# Exploring a minibinder for ribose-phosphate pyrophosphokinase

The target was ribose-phosphate pyrophosphokinase from *Blastopirellula retiformator*.

Target sequence: MRSGQSGKAKYAYFKNLDYGEVSEIERFIQTYQQRVIIDLNSNIEKYFGEELDSCMALDYGHSTPGTRTETGQLEYEAKYQGNDEASESLAKMLARAAFEIPFRAHSTVTRCITYIPPTEDKDFHLPRDLAHEMRSQISNPFFKEDVVDATLTIDKESLKNASLEAKVEIWQEIVEADAVELKQDVNGKLVYVVDDLYQSGVTMWSYAKYLKKQGAHAVFGLPCVKSLRDSDNQ

Starting binder sequence: LLEEISSYLIGRLEKIPNLSILSVEIEENKVKIRLLAHPKHSPADGIVDIELTQFKNEETGKPEVDAFIKIEEVKKQ

Backbone model:
Amino acid sequence: MRSGQSGKAKYAYFKNLDYGEVSEIERFIQTYQQRVIIDLNSNIEKYFGEELDSCMALDYGHSTPGTRTETGQLEYEAKYQGNDEASESLAKMLARAAFEIPFRAHSTVTRCITYIPPTEDKDFHLPRDLAHEMRSQISNPFFKEDVVDATLTIDKESLKNASLEAKVEIWQEIVEADAVELKQDVNGKLVYVVDDLYQSGVTMWSYAKYLKKQGAHAVFGLPCVKSLRDSDNQ
Amino acid sequence: LLEEISSYLIGRLEKIPNLSILSVEIEENKVKIRLLAHPKHSPADGIVDIELTQFKNEETGKPEVDAFIKIEEVKKQ
Repeated sequence: MRSGQSGKAKYAYFKNLDYGEVSEIERFIQTYQQRVIIDLNSNIEKYFGEELDSCMALDYGHSTPGTRTETGQLEYEAKYQGNDEASESLAKMLARAAFEIPFRAHSTVTRCITYIPPTEDKDFHLPRDLAHEMRSQISNPFFKEDVVDATLTIDKESLKNASLEAKVEIWQEIVEADAVELKQDVNGKLVYVVDDLYQSGVTMWSYAKYLKKQGAHAVFGLPCVKSLRDSDNQ
Repeated sequence: LLEEISSYLIGRLEKIPNLSILSVEIEENKVKIRLLAHPKHSPADGIVDIELTQFKNEETGKPEVDAFIKIEEVKKQ
């Protein structure tokens, strides 16, 4: 199977299809139905191109304004209420979703997990906790390494309420200055990036740009939830 | 080969919830299947087009079937 996207269209190709591969066609369609496959949206397409090879949220955070989905409720409970069962449930879903991503990779390429680095100086950072729990639930031999822990090495308080364009500028500076400390090498690997919430995509696409600069072979986004709106703070 | 694979695929697709077969077009070496998919929480539906094409592999002399699948969001009107 080969898969990809062009604009809003998703594609899959099978050369010399056999009966066993029919289930792959079903899975491709079911993944589209069950997950949120996130495209590079028009708000940010002028800043990014191919840095992120695929991005897939478990679900939307809300079904309507004011009403959380089941996954959105788990994310809220894990993030704001410190609910360990909610975090574990999300991590199980992320571990499964990692194998649902519609991307053809050579079977021997090493896979690793990282997360969007924390922007606050706190001990608690849900994406980090989810990445570590997700990793603990994967026994696949191509996930040999511990989570690639990451921190920002510059002042990040300005990201908290930044506009979309301000976020792009700050992240451009982060990438240009190599202001991310990775605890392990990502060169030549398939890199899975855990986050709790995807809005405009600036943070995810910018971190992917940094990871590609560090030699990542491919970068996949795995946010727990997608917001209904595509814009940050607008 | 095309007929057998396409019949098998259609039979499996009919079992998937929230997926409706809209049309099946059968040609000599091609089967086109169009479906309507209802994503779990998206208000927009998806059009799924599946095209199966049979051809002869010139190196082996054996028939082969290729599949192309496209999913595109239905634009709101």

All structures and effects described here were predicted by computer and assessed at the binding interface, not measured.

## H41→N/D45→N/E73→D

The first mutant carried three substitutions. Binder loop residue H41 had hydrogen-bonded to target D59 and rested against T69, while D45 in strand 3 and E73 in strand 4 only grazed target Y32 and K8, respectively.

Predicted affinity was higher, so this mutant became the template, the design on which further substitutions were made. N41 kept the bond to target D59, and N45 made a backbone hydrogen bond to target Y32. D73 also bonded to that tyrosine and formed a salt bridge with target K10. These polar links probably helped, though no substitution could be credited individually.

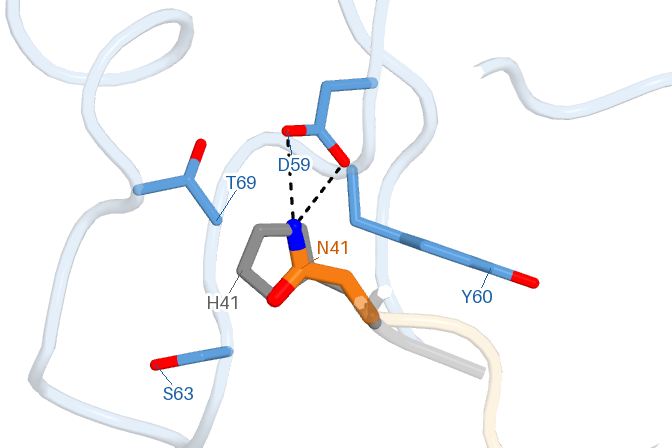
H41→N near target D59, Y60, S63 and T69, with the old side chain gray, the new one orange and target residues blue. Each close-up shows one of several predicted models, with close polar atoms joined by dashes; the description keeps to bonds found in a majority of the models.

## N41→P/E64→K/I71→F

The template's N41 bonded to target D59. In strand 4, E64 lay against target N16, and I71 nestled among target F28, I29 and Y32.

This combination lowered predicted affinity and was dropped. Proline, which cannot donate a hydrogen bond, lost the D59 link, and K64 made only faint contact. F71 traded target I29 for Q33, while binder P39 lost its packing, possibly because the larger ring displaced it.

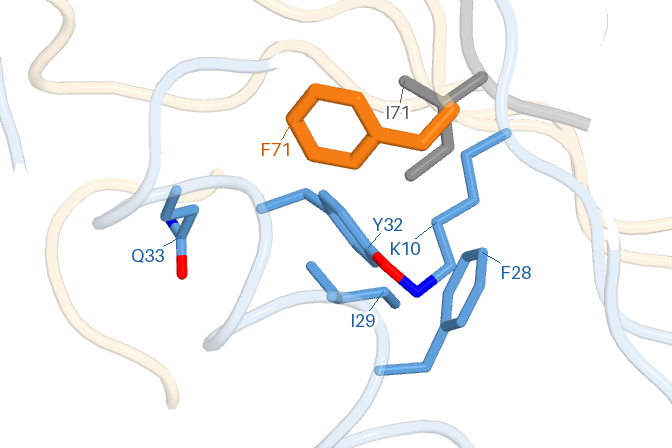
I71→F with target K10, F28, I29, Y32 and Q33.

## K70→A

Binder K70, a strand 4 residue touching target A9, was trimmed to alanine.

Predicted affinity rose, making this the new template. A70 only brushed target K10 and Y11, so the contacts did not explain the gain. Removing a flexible, positive side chain near a target lysine may have helped.

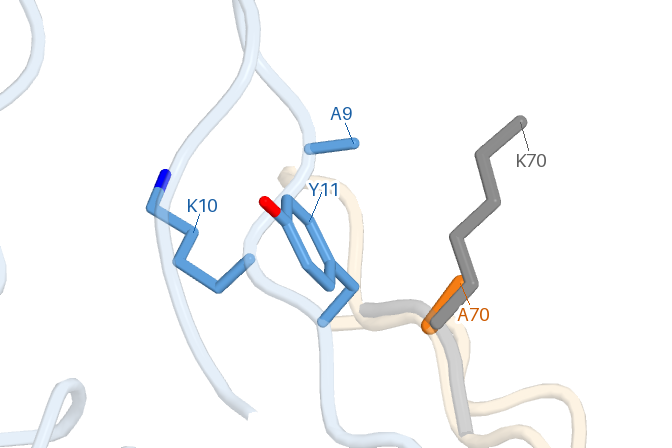
K70→A beside target A9, K10 and Y11.

## P17→A/D66→F

Binder loop residue P17 made a backbone hydrogen bond to target Q33. In strand 4, D66 lay against target Y13 and K15, hydrogen-bonding to Y13 and the N16 backbone.

Predicted affinity was far lower, and the template stayed. The mutant could not be placed reliably on the target. Phenylalanine cannot supply aspartate's hydrogen bonds, and losing proline may have loosened the loop; either could have been responsible.

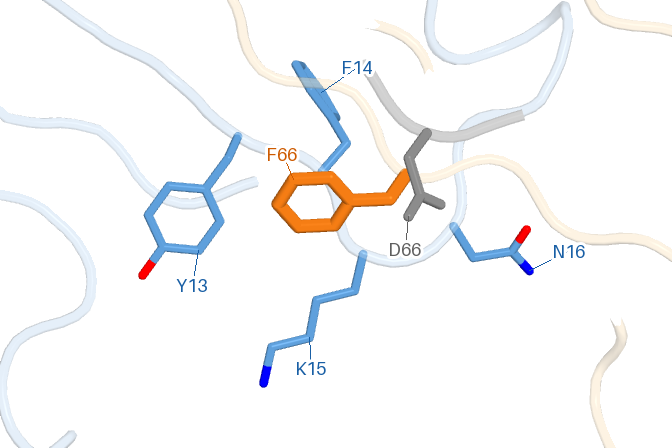
D66→F with target Y13, F14, K15 and N16.

## L13→I/V65→Y

L13, in the binder's helix, lightly touched target E26 and I29. V65, in strand 4, paired its backbone with target N16 and L17.

Predicted affinity was essentially unchanged, and neither substitution was kept. Y65 preserved the pairing, as might be expected of bonds that do not involve the side chain. I13 had no consistent target contact, and binder I71 lost touch with target I29.

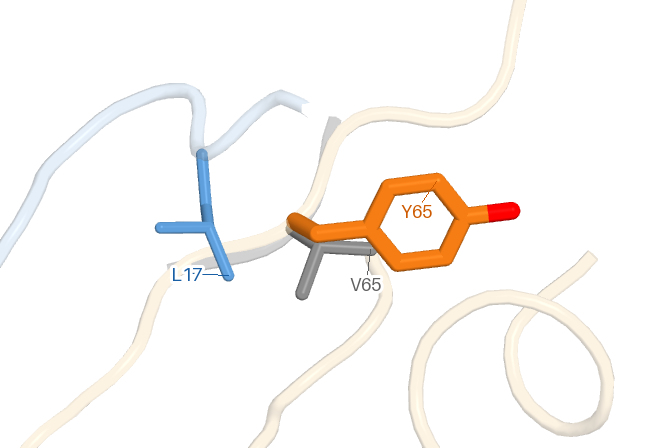
V65→Y next to target L17.

## N45→A

Alanine replaced binder N45, which had made a backbone hydrogen bond to target Y32.

The result was much lower predicted affinity, so asparagine stayed. The bond disappeared, as did the salt bridge from binder D73 to target K10. Alanine has the same backbone atoms, which suggested that the asparagine side chain had supported the local shape behind both contacts.

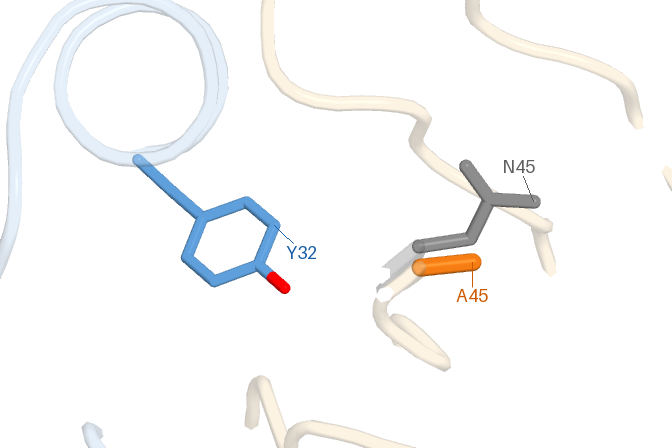
N45→A next to target Y32.

## I16→L

Binder loop residue I16, resting on E26 and Q30 of the target helix, was exchanged for its isomer leucine.

Predicted affinity fell sharply, and the mutant was discarded. L16 reached E26 but not Q30, and binder P17 and N45 lost their backbone bonds to the target. Isoleucine branches closer to the backbone, a shape that may have seated the loop and steadied contacts farther away.

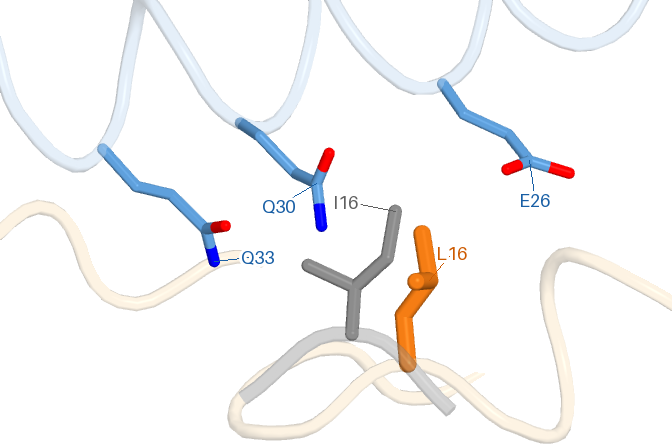
I16→L with target E26, Q30 and Q33.

## I5→V/I50→N/L52→N

In the binder's helix, I5 leaned on target L17, D18 and Y19. In strand 3, I50 skimmed target I25 and I29, and L52 skimmed target L17.

With far lower predicted affinity, this mutant was set aside. No dependable binding arrangement emerged. I50 and L52 may have belonged to the binder's hydrophobic core, where polar asparagines would be costly, although the shorter V5 could also have contributed.

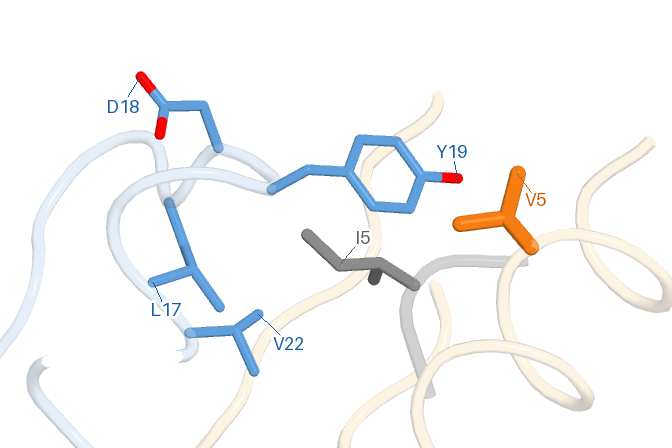
I5→V overlaid on the template's pose, with target L17, D18, Y19 and V22.

## L19→F/N41→Q

L19, in binder strand 1, sat against target I29, while binder N41 bonded to target D59 and touched T69.

Predicted affinity dropped steeply, leaving the template in place. F19 added contact with target Q33, but Q41 lost D59 and kept only T69. Glutamine's extra carbon may have misaligned its amide, or the new ring may have crowded the target helix.

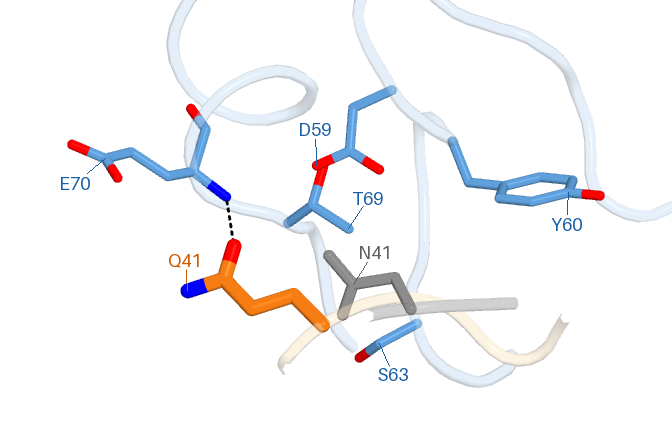
N41→Q with target D59, Y60, S63, T69 and E70.

## I50→R/I69→D/I71→Y

Three binder isoleucines changed together. I50 lay at the fringe of target I25 and I29. In strand 4, I69 contacted target A12, F14, I25 and F28, and I71 met target F28, I29 and Y32.

Predicted affinity was much lower, and nothing was carried forward. The modelled complex was too uncertain to yield contacts. Placing two charges in hydrophobic surroundings was a likely cause, perhaps compounded by tyrosine's bulk.

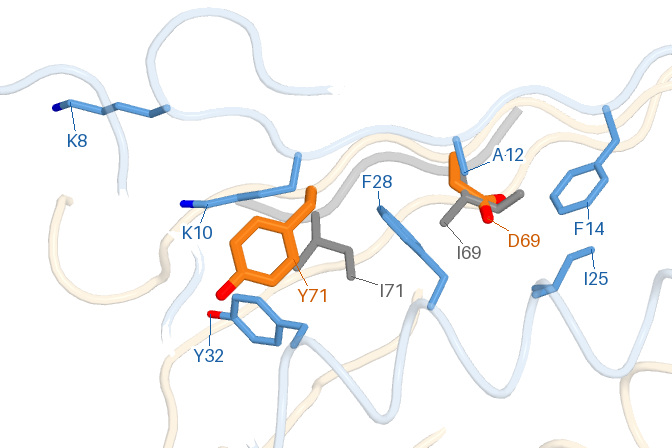
I71→Y and I69→D overlaid on the template's pose, with target K8, K10, A12, F14, I25, F28 and Y32.

## D73→W

Tryptophan replaced binder D73, which formed a salt bridge with target K10 and a hydrogen bond with Y32, but also sat near the target's like-charged D39.

A large fall in predicted affinity ruled this mutant out. W73 lay against Y32 without either polar link, and binder A37, P39 and N41 lost interactions too. The ring's packing and any relief of repulsion apparently could not compensate.

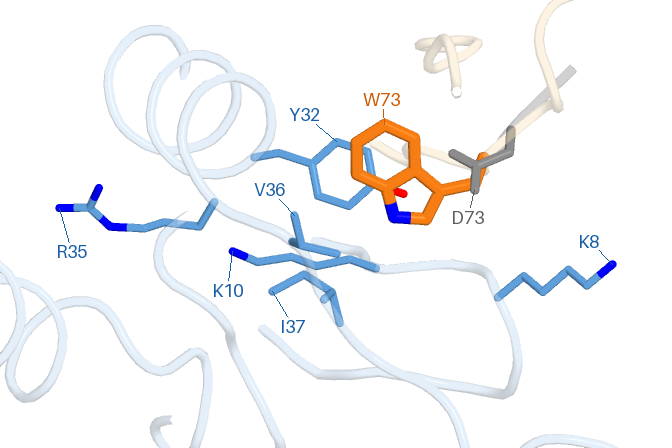
D73→W with target K8, K10, Y32, R35, V36 and I37.

## E64→D/A67→V

In binder strand 4, E64 touched target N16, while A67 both contacted target F14 and paired with its backbone.

Predicted affinity held about level, and the template was retained. D64 still touched N16, and V67 additionally reached target L17 and I25. There seemed to be room for valine, but the added contact brought no evident benefit in this pair.

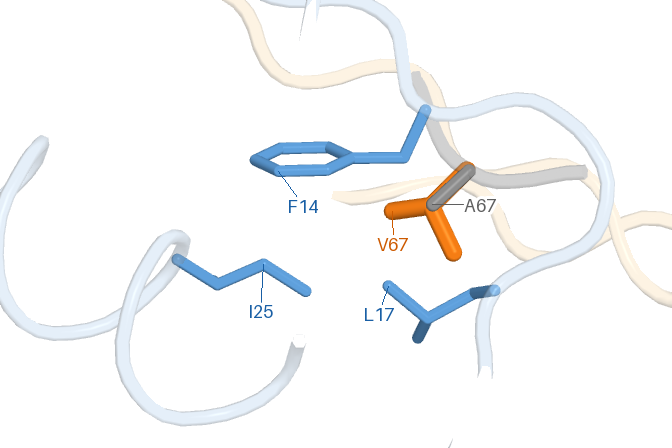
A67→V with target F14, L17 and I25.

## N18→D/N41→D/I71→V

Binder loop residue N18 made a backbone bond to target Q33, N41 bonded to target D59, and I71 covered target F28, I29 and Y32.

Predicted affinity came out lower, so the mutant was not kept. D18 preserved its bond, but D41 lost D59, plausibly through repulsion between the two acids. The smaller V71 gained target K10 and lost I29. Backbone bonds to target Y32 shifted from binder N45 to E72 and D73.

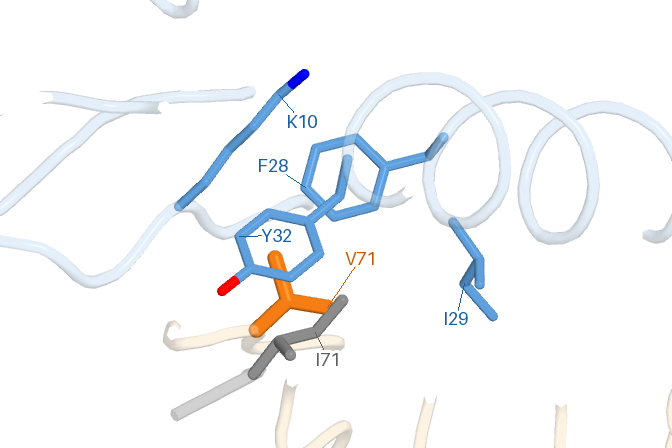
I71→V with target K10, F28, I29 and Y32.

## A70→P

Proline replaced binder A70, which had only glancing contact with target K10 and Y11.

Predicted affinity plunged, and alanine remained. No trustworthy placement was found. The neighboring binder residues I69 and I71 had paired with the backbone of target A12 and K10, so proline, with its constrained ring and missing amide hydrogen, probably distorted that stretch of strand.

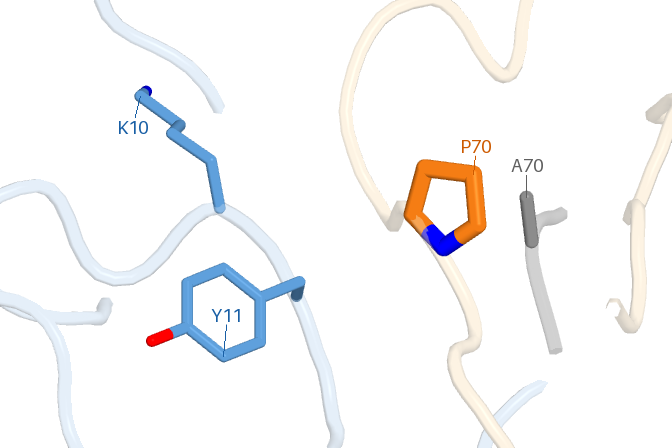
A70→P overlaid on the template's pose, with target K10 and Y11.

## N18→G/A44→Y

The template's N18 bonded through its backbone to target Q33, whereas A44 in strand 3 had no lasting target contact.

This mutant had higher predicted affinity and became the template. G18 kept the bond, and Y44 hydrogen-bonded to the backbone of target S231, although binder G46 lost a bond to target Y32. Tyrosine's reach may have added an anchor, or glycine may have eased the loop's turn.

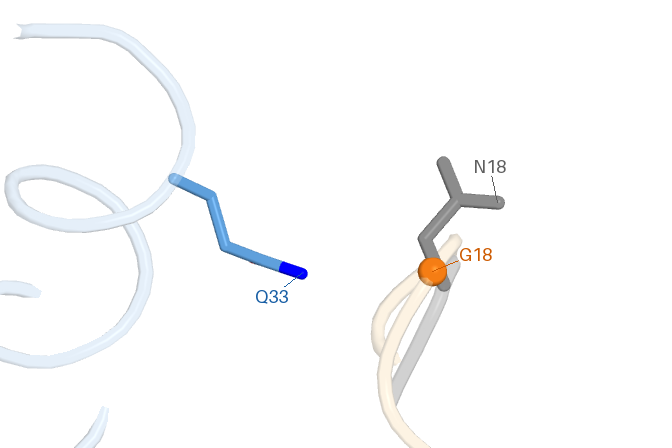
N18→G beside target Q33.

## L9→F/Y44→K/I69→V

L9, in the binder's helix, rested on target V22 and I25. Binder Y44 bonded to target S231, and I69 fitted against target F14, I25 and F28.

Predicted affinity declined, and the template stood. F9 kept the same partners, but K44 made no stable contact, V69 no longer reached F14, and binder I16 lost target Q30. The missing hydrogen bond and thinner packing were both plausible causes.

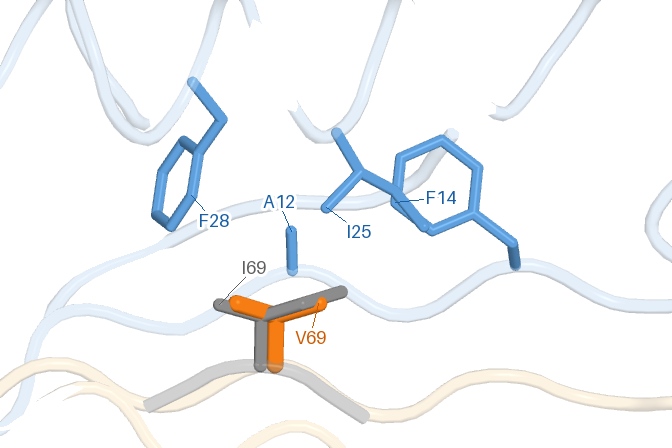
I69→V with target A12, F14, I25 and F28.

## The best design and what this target wants

The best design combined N18→G/H41→N/A44→Y/D45→N/K70→A/E73→D. Its interface was confidently modelled, and its predicted affinity was far higher than the starting binder's.

Final sequence: LLEEISSYLIGRLEKIPGLSILSVEIEENKVKIRLLAHPKNSPYNGIVDIELTQFKNEETGKPEVDAFIAIEDVKKQ

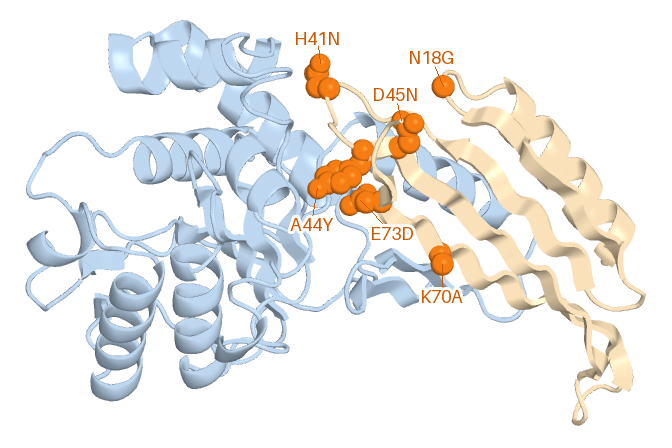
The final complex, with the target pale blue, the binder pale orange and side chains that differ from the start as orange spheres.

The predictions favored a binder strand that paired with the target's K10 to L17 stretch through the backbones of V65, A67, I69 and I71. Along that strand, they favored alanine over lysine at 70, and no mutant that replaced isoleucine at 69 or 71 did as well as its template. Binder I5, Y8, L9, I16 and L19 covered the target helix, with isoleucine strongly preferred to leucine at 16.

Around this hydrophobic center, the favored binder side chains were polar: asparagine at 45 near target Y32, and aspartate at 73 for target K10 and Y32. Asparagine at 41 facing target D59, aspartate at 66 and the G18/Y44 pair were also favored, though tested only in combinations.

The changes to avoid, by these predictions, were proline within the paired strand, tryptophan at 73 and, less certainly, polar or charged residues at binder positions 50, 52 and 69.